# Nanobody substitutions against Raineyella thioredoxin

The target was thioredoxin from Raineyella: MENPTLDAVTDTTFAERVLAAEVPVLVDYWATWCSPCRQLDPILEELAVRYRDRVRFLRLDTDANAVTPDAQRVRGVPTVQIFVAGQEVRRFQGAKTKRELQDAVESVLA

The starting nanobody, numbered sequentially along its chain, was: DVQLQESGGGLVQAGGSLRLSCAASGSILSFQVLGWWRQAPGKEREFVARILERVDIKLADSVKGRFTISIDSAENTLALQMNRLKPEDTAVYYCFAADLLAYWGQGTQVTVSS

Computed backbone of the complex, before any changes:
């Protein structure tokens, strides 16, 4: 499995890469001090490969990007959002299993 | 806060044209992304066209050469000129604006008869 680091999204790219995306988008809110975020990393990287070209997987560093988490009412990390056509359709706080995350992704694919 | 209102939809014969407009309650130039999506009955909402940063235009492959997206800053509206319409263009068309949050209009029906 090729396991690249997920692409980053920032306060200045969120509108284009998340809200205006042509495909569903999963956003992973994380921070370097967040130990449970590390548990999600390999799961999200595997899913990003599996759903390549069908779902965009992005991560947002909440220490470096304060505006988007506040606007999106993200209160802690890890938090995962899934957007479809600019609307949040799923939100998860805390570490989730691969099955839970994959089921959520499958639920937004037609 | 932000309200978007589409107008210009209606019934048109195949080969015809329509111009959609979207009025915003605030300055339309303040949004990073402006665009149009559409949804046909029983289908998912799909991308039609968007303008990024007022200059970077992208159109869906299915509408290239037929549709044009533009901003009318004097009227504070986003426009979609639709030419050579086909029955497959029949859908509810939604205006979209985004910065930190996304805003959608209520939609306007476009029906193209053969």
């Amino acid at each position: 499995m090729e396991n690249p680091t997920l692409d980053a999204v920032t306060d200045t790219t969120f509108a284009e890469r998340v809200l205006a995306a042509e495909v569903p988008v999963l956003v992973d809110y994380w921070a370097t001090w967040c130990s449970p975020c590390r548990q999600l990393d390999p799961i999200l990287e595997e899913l990003a490969v599996r759903y390549r070209d069908r779902v965009r997987f992005l991560r947002l560093d909440t220490d470096a990007n304060a505006v988007t988490p506040d606007a999106q009412r993200v209160r802690g990390v890890p938090t995962v959002q899934i957007f479809v056509a600019g609307q949040e359709v799923r939100r998860f706080q805390g570490a989730k299993t691969k099955r839970e995350l994959q089921d959520a992704v499958e639920s937004v694919l037609a | 806060d932000v309200q978007l209102q589409e107008s210009g939809g209606g019934l048109v014969q195949a080969g015809g044209s329509l111009r959609l407009s979207c009025a915003a309650s605030g300055s339309i130039l303040s949004f990073q992304v402006l665009g149009w999506w559409r949804q046909a009955p029983g289908k998912e909402r799909e991308f039609v066209a968007r303008i990024l940063e007022r200059v970077d235009i992208k159109l869906a492959d299915s509408v290239k050469g037929r549709f044009t997206i533009s901003i009318d800053s004097a009227e504070n509206t986003l426009a979609l000129q639709m030419n050579r319409l086909k029955p497959e263009d029949t859908a509810v068309y939604y205006c979209f604006a985004a910065d930190l949050l996304a805003y959608w209009g209520q939609g306007t029906q476009v029906t193209v008869s053969s």

However plausible they look, the structures and binding effects described here were all computed, and none was measured.

## CDR3 and the surface around target Leu19

The first design made the substitutions Ala98→Ile/Leu100→Phe in the nanobody's CDR3, and the predicted effect was negative. In the starting design, Ala98 rested against target Leu19, while Leu100 lay on target Val67 and hydrogen-bonded through its backbone to Gln72. With both side chains enlarged, no reliable binding mode emerged. Crowding was a reasonable guess, though either substitution could have been responsible. The starting design remained the incumbent.

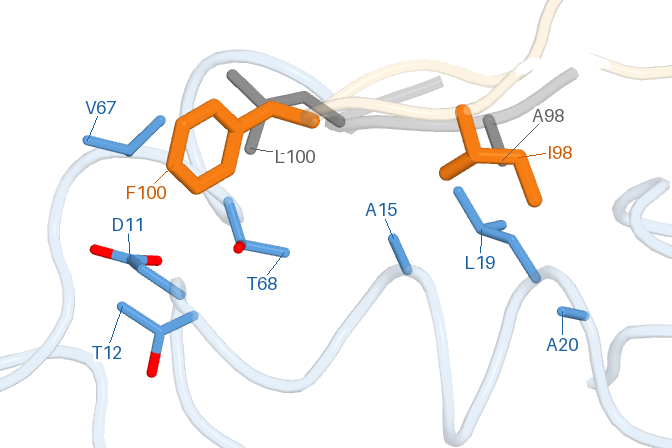
Ala98→Ile/Leu100→Phe near target Leu19 and Val67, with old side chains in gray, new ones in orange and target residues in blue. These views use one predicted model apiece and draw its polar contacts as dashes; only those that persist from model to model count as bonds in the text.

Phe96→Glu/Leu101→Met also had a negative predicted effect. Phe96 had covered target Leu19 and Ala20, whereas Leu101 had only grazed target Leu19, Ala71 and Gln72. The variant could not be placed on the target with confidence and was dropped. Putting a carboxylate against two nonpolar side chains seemed the likelier problem, since a charged group gives up water there without gaining a partner, but neither change was tested alone.

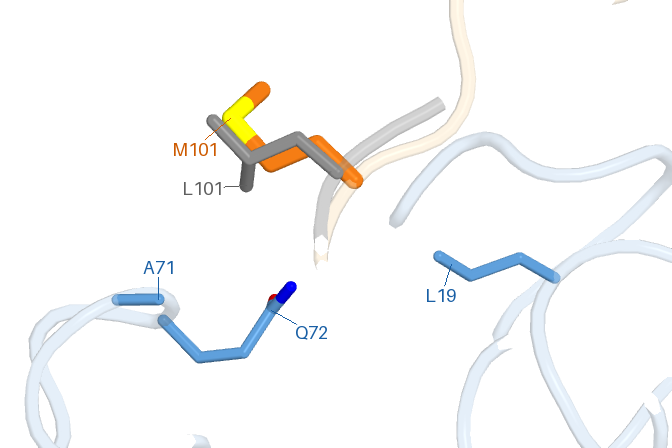
Leu101→Met, laid onto the earlier design's pose, with target Leu19, Ala71 and Gln72.

For Leu100→His on its own, the predicted effect was positive. Histidine kept the contact with target Val67 and the backbone hydrogen bond to Gln72. It also settled against target Asp11 and formed hydrogen bonds to that residue's backbone and to Thr68. An imidazole ring offers both a flat packing surface and nitrogens that can hydrogen-bond, so it probably suited this partly polar site better than leucine did. The His100 design became the incumbent.

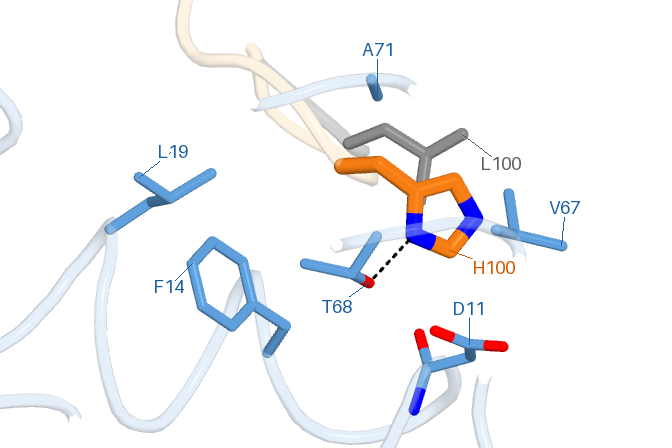
Leu100→His among target Asp11, Val67, Thr68 and Ala71.

## The CDRs along target Ala15 to Glu22

Lys58→Asn/Asp99→Met came next, with a positive predicted effect. Lys58 in CDR2 had formed a salt bridge with target Glu22, and Asn58 made no lasting contact. However, the binder's Arg50 took over the pairing with Glu22, and framework Trp37 came to rest on target Ala85. In CDR3, Asp99 had shared a backbone-to-backbone hydrogen bond with target Ala15, while Met99 merely brushed target Phe14, Ala15 and Leu19.

Both substituted positions lost a specific interaction, so their own contacts did not explain the gain. Removing a charge beside a nonpolar patch may have helped, as may the new arrangement around Glu22. Both substitutions were carried forward in the new incumbent.

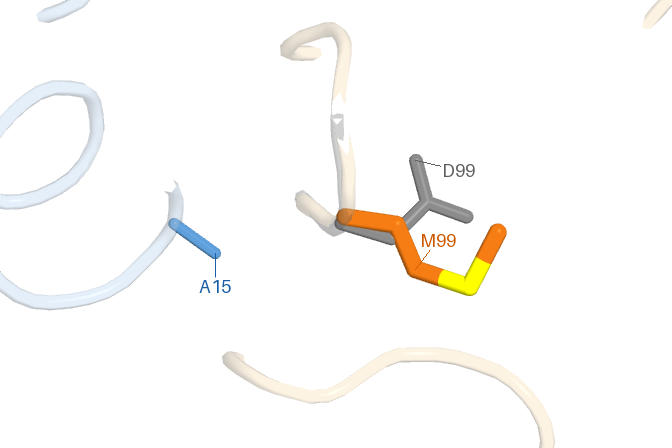
Asp99→Met beside target Ala15.

The predicted effect of Val33→Ile/Ala98→Tyr was strongly negative. Val33 in CDR1 had sat against target Ala15, Glu16 and Ala20, and Ala98 against target Leu19. After the changes, there was no dependable pose. Small side chains facing a helix let the two backbones approach closely, and extra bulk may have prevented that. This was the second unfavorable design with a larger residue at 98, although both had another substitution alongside it.

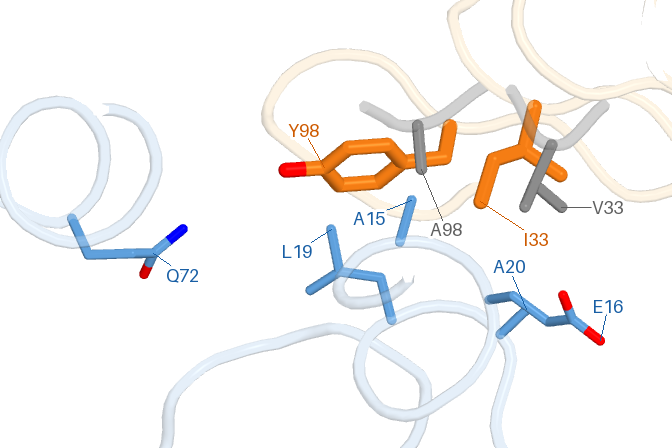
Val33→Ile/Ala98→Tyr facing target Ala15, Glu16, Leu19 and Ala20.

With Arg50→His/Leu101→Arg, the predicted effect was again strongly negative. In the incumbent, Arg50 made the salt bridge to target Glu22 and Leu101 lay against target Ala71. The variant had no convincing docked structure. Histidine is shorter than arginine and mostly uncharged at neutral pH, so it was unlikely to keep the bridge, while arginine at 101 brought a charge to a nonpolar contact. Their contributions could not be separated, and neither was kept.

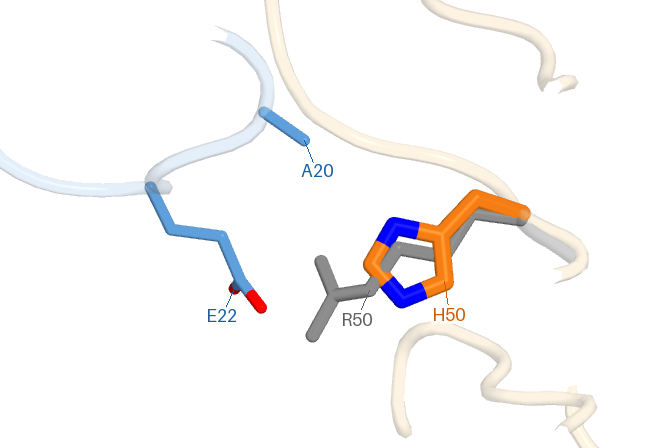
Arg50→His, overlaid on the earlier design's pose, with target Ala20 and Glu22.

Ile28→Leu in CDR1 had a neutral predicted effect. Neither side chain held any steady contact with the target, so exchanging one hydrophobic isomer for the other gave the interface little to respond to. The incumbent kept Ile28.

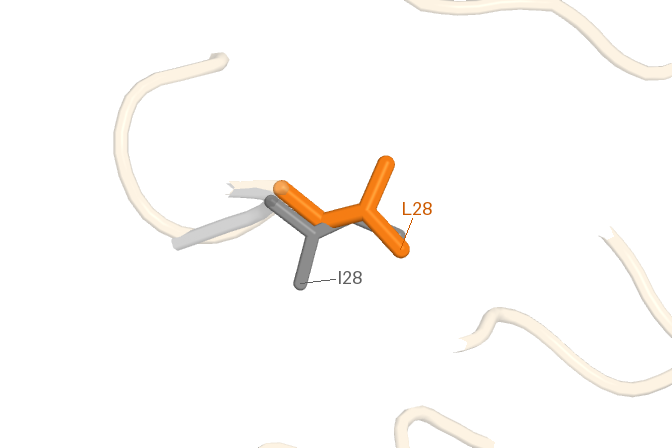
Ile28→Leu, with no target residue close enough to be drawn.

Arg50→Tyr/Met99→Leu came out essentially neutral in the predictions too. Tyr50 gave up the salt bridge to target Glu22 and only skimmed target Glu16. Leu99 brushed target Phe14, Ala15 and Leu19, just as methionine had. Elsewhere, the binder's Trp37 lost its contact with target Ala85, but Trp104 hydrogen-bonded to the Ala85 backbone and Ala102 met target Gly86.

The Glu22 salt bridge therefore appeared dispensable, at least with these possible compensations. That shifted suspicion for the earlier Arg50→His/Leu101→Arg result toward Arg101, without clearing His50. The incumbent was unchanged.

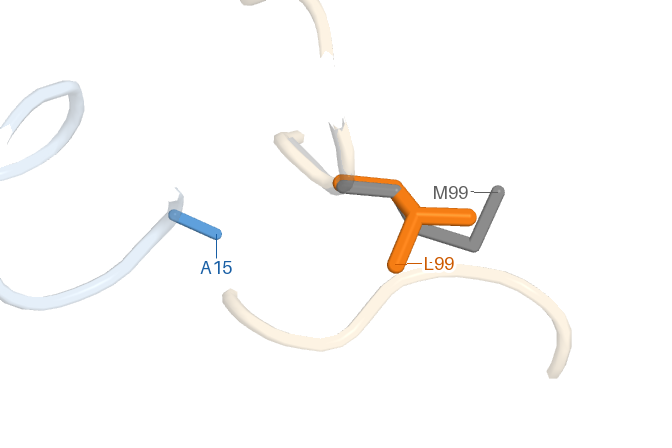
Met99→Leu next to target Ala15.

When Phe96→Met was tried alone, the predicted effect was negligible. Methionine covered target Leu19 and Ala20 as phenylalanine had. Around it, the binder's Trp104 gained contacts with target Gly86 and Gln87, His100 recovered a hydrogen bond to the target Asp11 backbone that had not persisted in the incumbent, and Val33 lost touch with target Glu16. Taken with the earlier glutamate variant, this suggested that position 96 needed a sizeable nonpolar side chain but not necessarily a ring. Phe96 stayed.

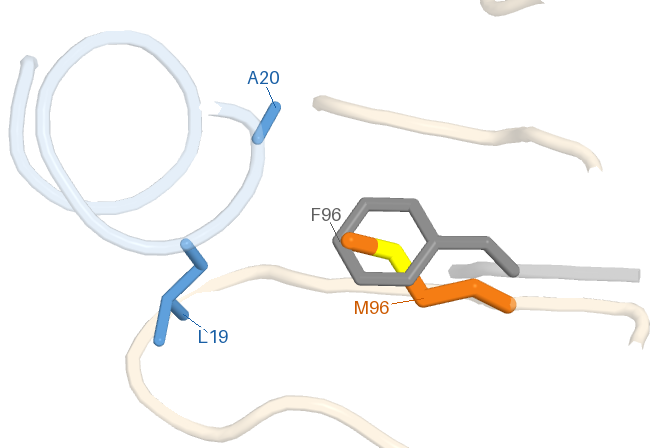
Phe96→Met against target Leu19 and Ala20.

## The target Glu16 region and the CDR3 contacts

Gln32→Lys/Leu52→Ile produced a positive predicted effect. Gln32 in CDR1 had hydrogen-bonded to the backbone of target Thr12 and leaned on Ala15. Lys32 kept that hydrogen bond but lay along target Glu16 instead, forming a salt bridge with it. In CDR2, Ile52 contacted Glu16 much as Leu52 had.

Lysine's long aliphatic stem and charged tip are a good match for an exposed glutamate, which made the salt bridge the most obvious explanation. A contribution from Ile52 could not be excluded, and the pair went forward together as the incumbent.

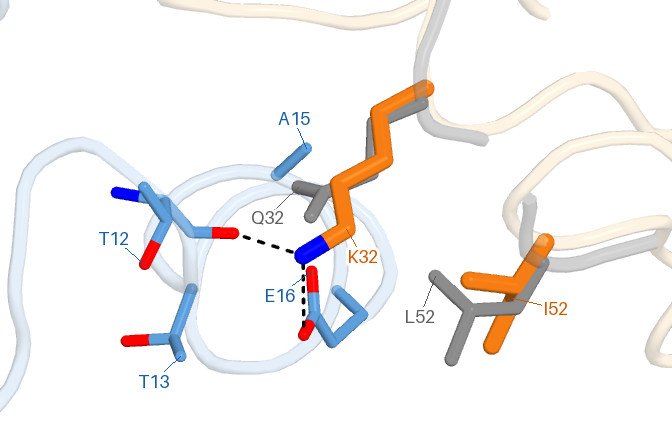
Gln32→Lys/Leu52→Ile near target Thr12, Ala15 and Glu16.

Changing two adjacent CDR1 residues, Lys32→Asn/Val33→Pro, had a sharply negative predicted effect. Lys32 had engaged target Thr12 and Glu16, and Val33 had fitted against target Ala15, Glu16 and Ala20. No trustworthy pose remained. Asparagine is short and uncharged and could not have replaced the salt bridge, while proline removes a backbone NH and restricts the loop's shape. Either could have disrupted this part of the interface, and the design was discarded.

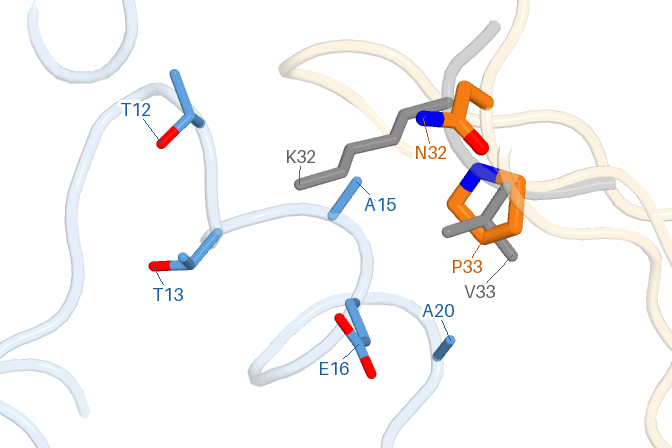
Lys32→Asn/Val33→Pro beside target Thr12, Ala15, Glu16 and Ala20.

Back in CDR3, the predicted effect of His100→Arg/Ala102→Gly was heavily negative. His100 had nestled among target Asp11, Val67 and Thr68, with hydrogen bonds to Thr68 and, through its backbone, to Gln72. Ala102 had touched target Leu19. The variant's placement was too uncertain to read contacts from. Arginine might seem a natural partner for Asp11, but it may have been too long for a site that fitted a compact ring. Glycine also removed the methyl group facing Leu19 and may have loosened the loop. The incumbent stood.

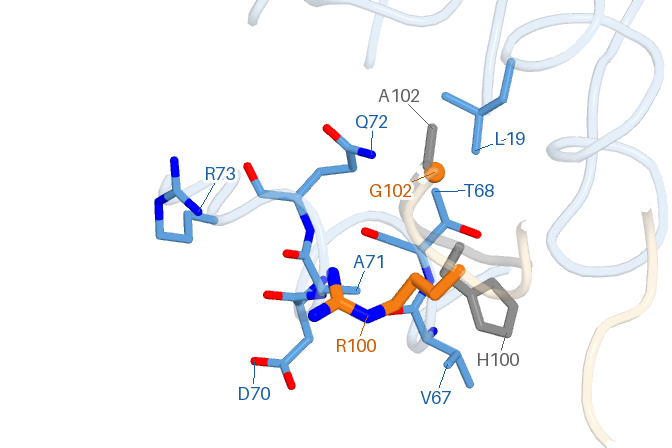
His100→Arg/Ala102→Gly, laid onto the earlier design's pose, with target Leu19, Val67, Thr68 and Gln72.

Val33→Lys was enough by itself to give a strongly negative predicted effect. Valine's contacts with target Ala15, Glu16 and Ala20 gave way to a complex with no well-defined pose. Although lysine had been accommodated one position earlier, here it faced two alanines as well as the glutamate, and probably had neither room nor enough water around its charge. This isolated position 33 as sensitive, in keeping with the paired designs that carried isoleucine or proline there. Val33 was retained.

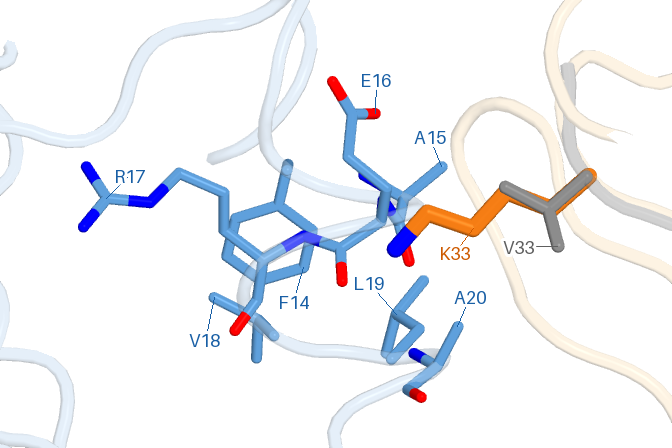
Val33→Lys, superposed on the earlier design's pose, facing target Ala15, Glu16 and Ala20.

Lys32→Gln/His100→Leu restored two starting residues, and the predicted effect was negative by a wide margin. This design did keep a readable pose. Gln32 still hydrogen-bonded to the target Thr12 backbone, but returned to Ala15 and lost the salt bridge to Glu16. Leu100 held only target Val67, without the contacts to Asp11 and Thr68 or the backbone hydrogen bond to Gln72. The result supported the value of Lys32 and His100 together, though only His100 had shown a benefit on its own. Both stayed in the incumbent.

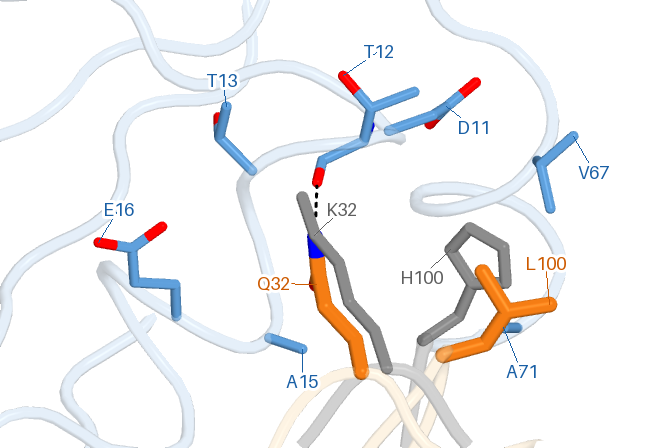
Lys32→Gln/His100→Leu with target Asp11, Thr12, Ala15, Glu16 and Val67.

## Other positions in CDR2 and CDR1

Arg54→Gly/Asp56→Thr in CDR2 had no appreciable predicted effect. Neither position engaged the target consistently before or after, and the only new contact was the binder's Lys32 resting on target Thr12. These two opposite charges apparently contributed little to the modelled interface. The substitutions were not adopted.

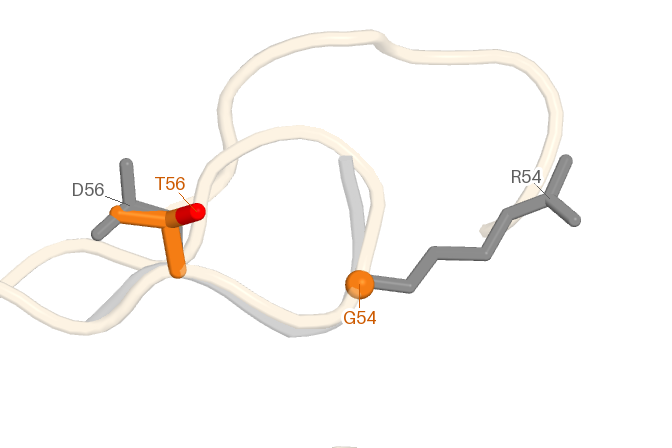
Arg54→Gly/Asp56→Thr, with no target residue near enough to appear.

Ile28→Leu was then repeated on the current incumbent, and once more the predicted effect was neutral. Position 28 still made no sustained contact with either side chain, even with Lys32 now in the same loop. Isoleucine was left in place.

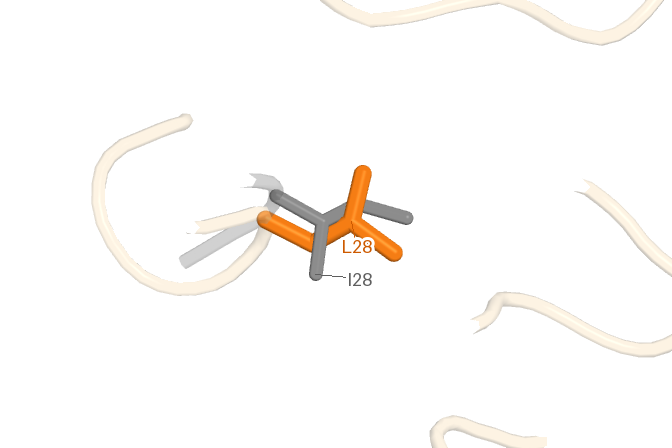
Ile28→Leu, again with no target residue within drawing range.

## The interface as a whole

The best design carried Gln32→Lys/Leu52→Ile/Lys58→Asn/Asp99→Met/Leu100→His. It had a confidently modelled interface and was predicted to bind far better than the starting nanobody.

Its sequence was: DVQLQESGGGLVQAGGSLRLSCAASGSILSFKVLGWWRQAPGKEREFVARIIERVDINLADSVKGRFTISIDSAENTLALQMNRLKPEDTAVYYCFAAMHLAYWGQGTQVTVSS

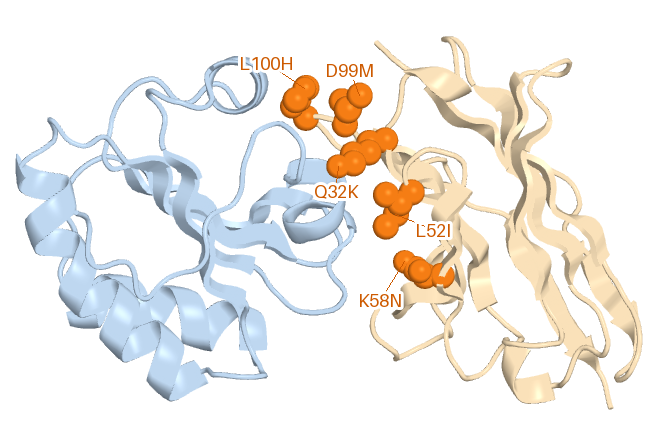
The whole final complex, with the target in pale blue, the binder in pale orange and the side chains that differ from the start as orange spheres.

The predictions favored a close, nonpolar fit over target Ala15, Leu19 and Ala20. On the binder, that meant valine at 33, a sizeable hydrophobic residue such as phenylalanine or methionine at 96, and alanines at 98 and 102. Leu101 extended the contact to target Ala71 and Gln72, while framework Trp37 and Phe47 lay against target Ala85 and Glu22.

Around that center, they favored well-placed polar groups. The clearest case was histidine at 100, fitting among target Asp11, Val67 and Thr68. Lysine at 32, paired with target Glu16 and accompanied by Ile52, was also favored. Arg50 paired with target Glu22 and hydrogen-bonded to the Ala20 backbone, but appeared replaceable by tyrosine. Methionine or leucine seemed acceptable at 99, and the changes tried at 28, 54 and 56 made little difference.

The substitution most clearly disfavored was lysine at 33. On the weaker evidence of paired substitutions, the predictions also argued against charge at 96 or 101, extra bulk at 33 or 98, proline at 33, phenylalanine or arginine at 100, and glycine at 102.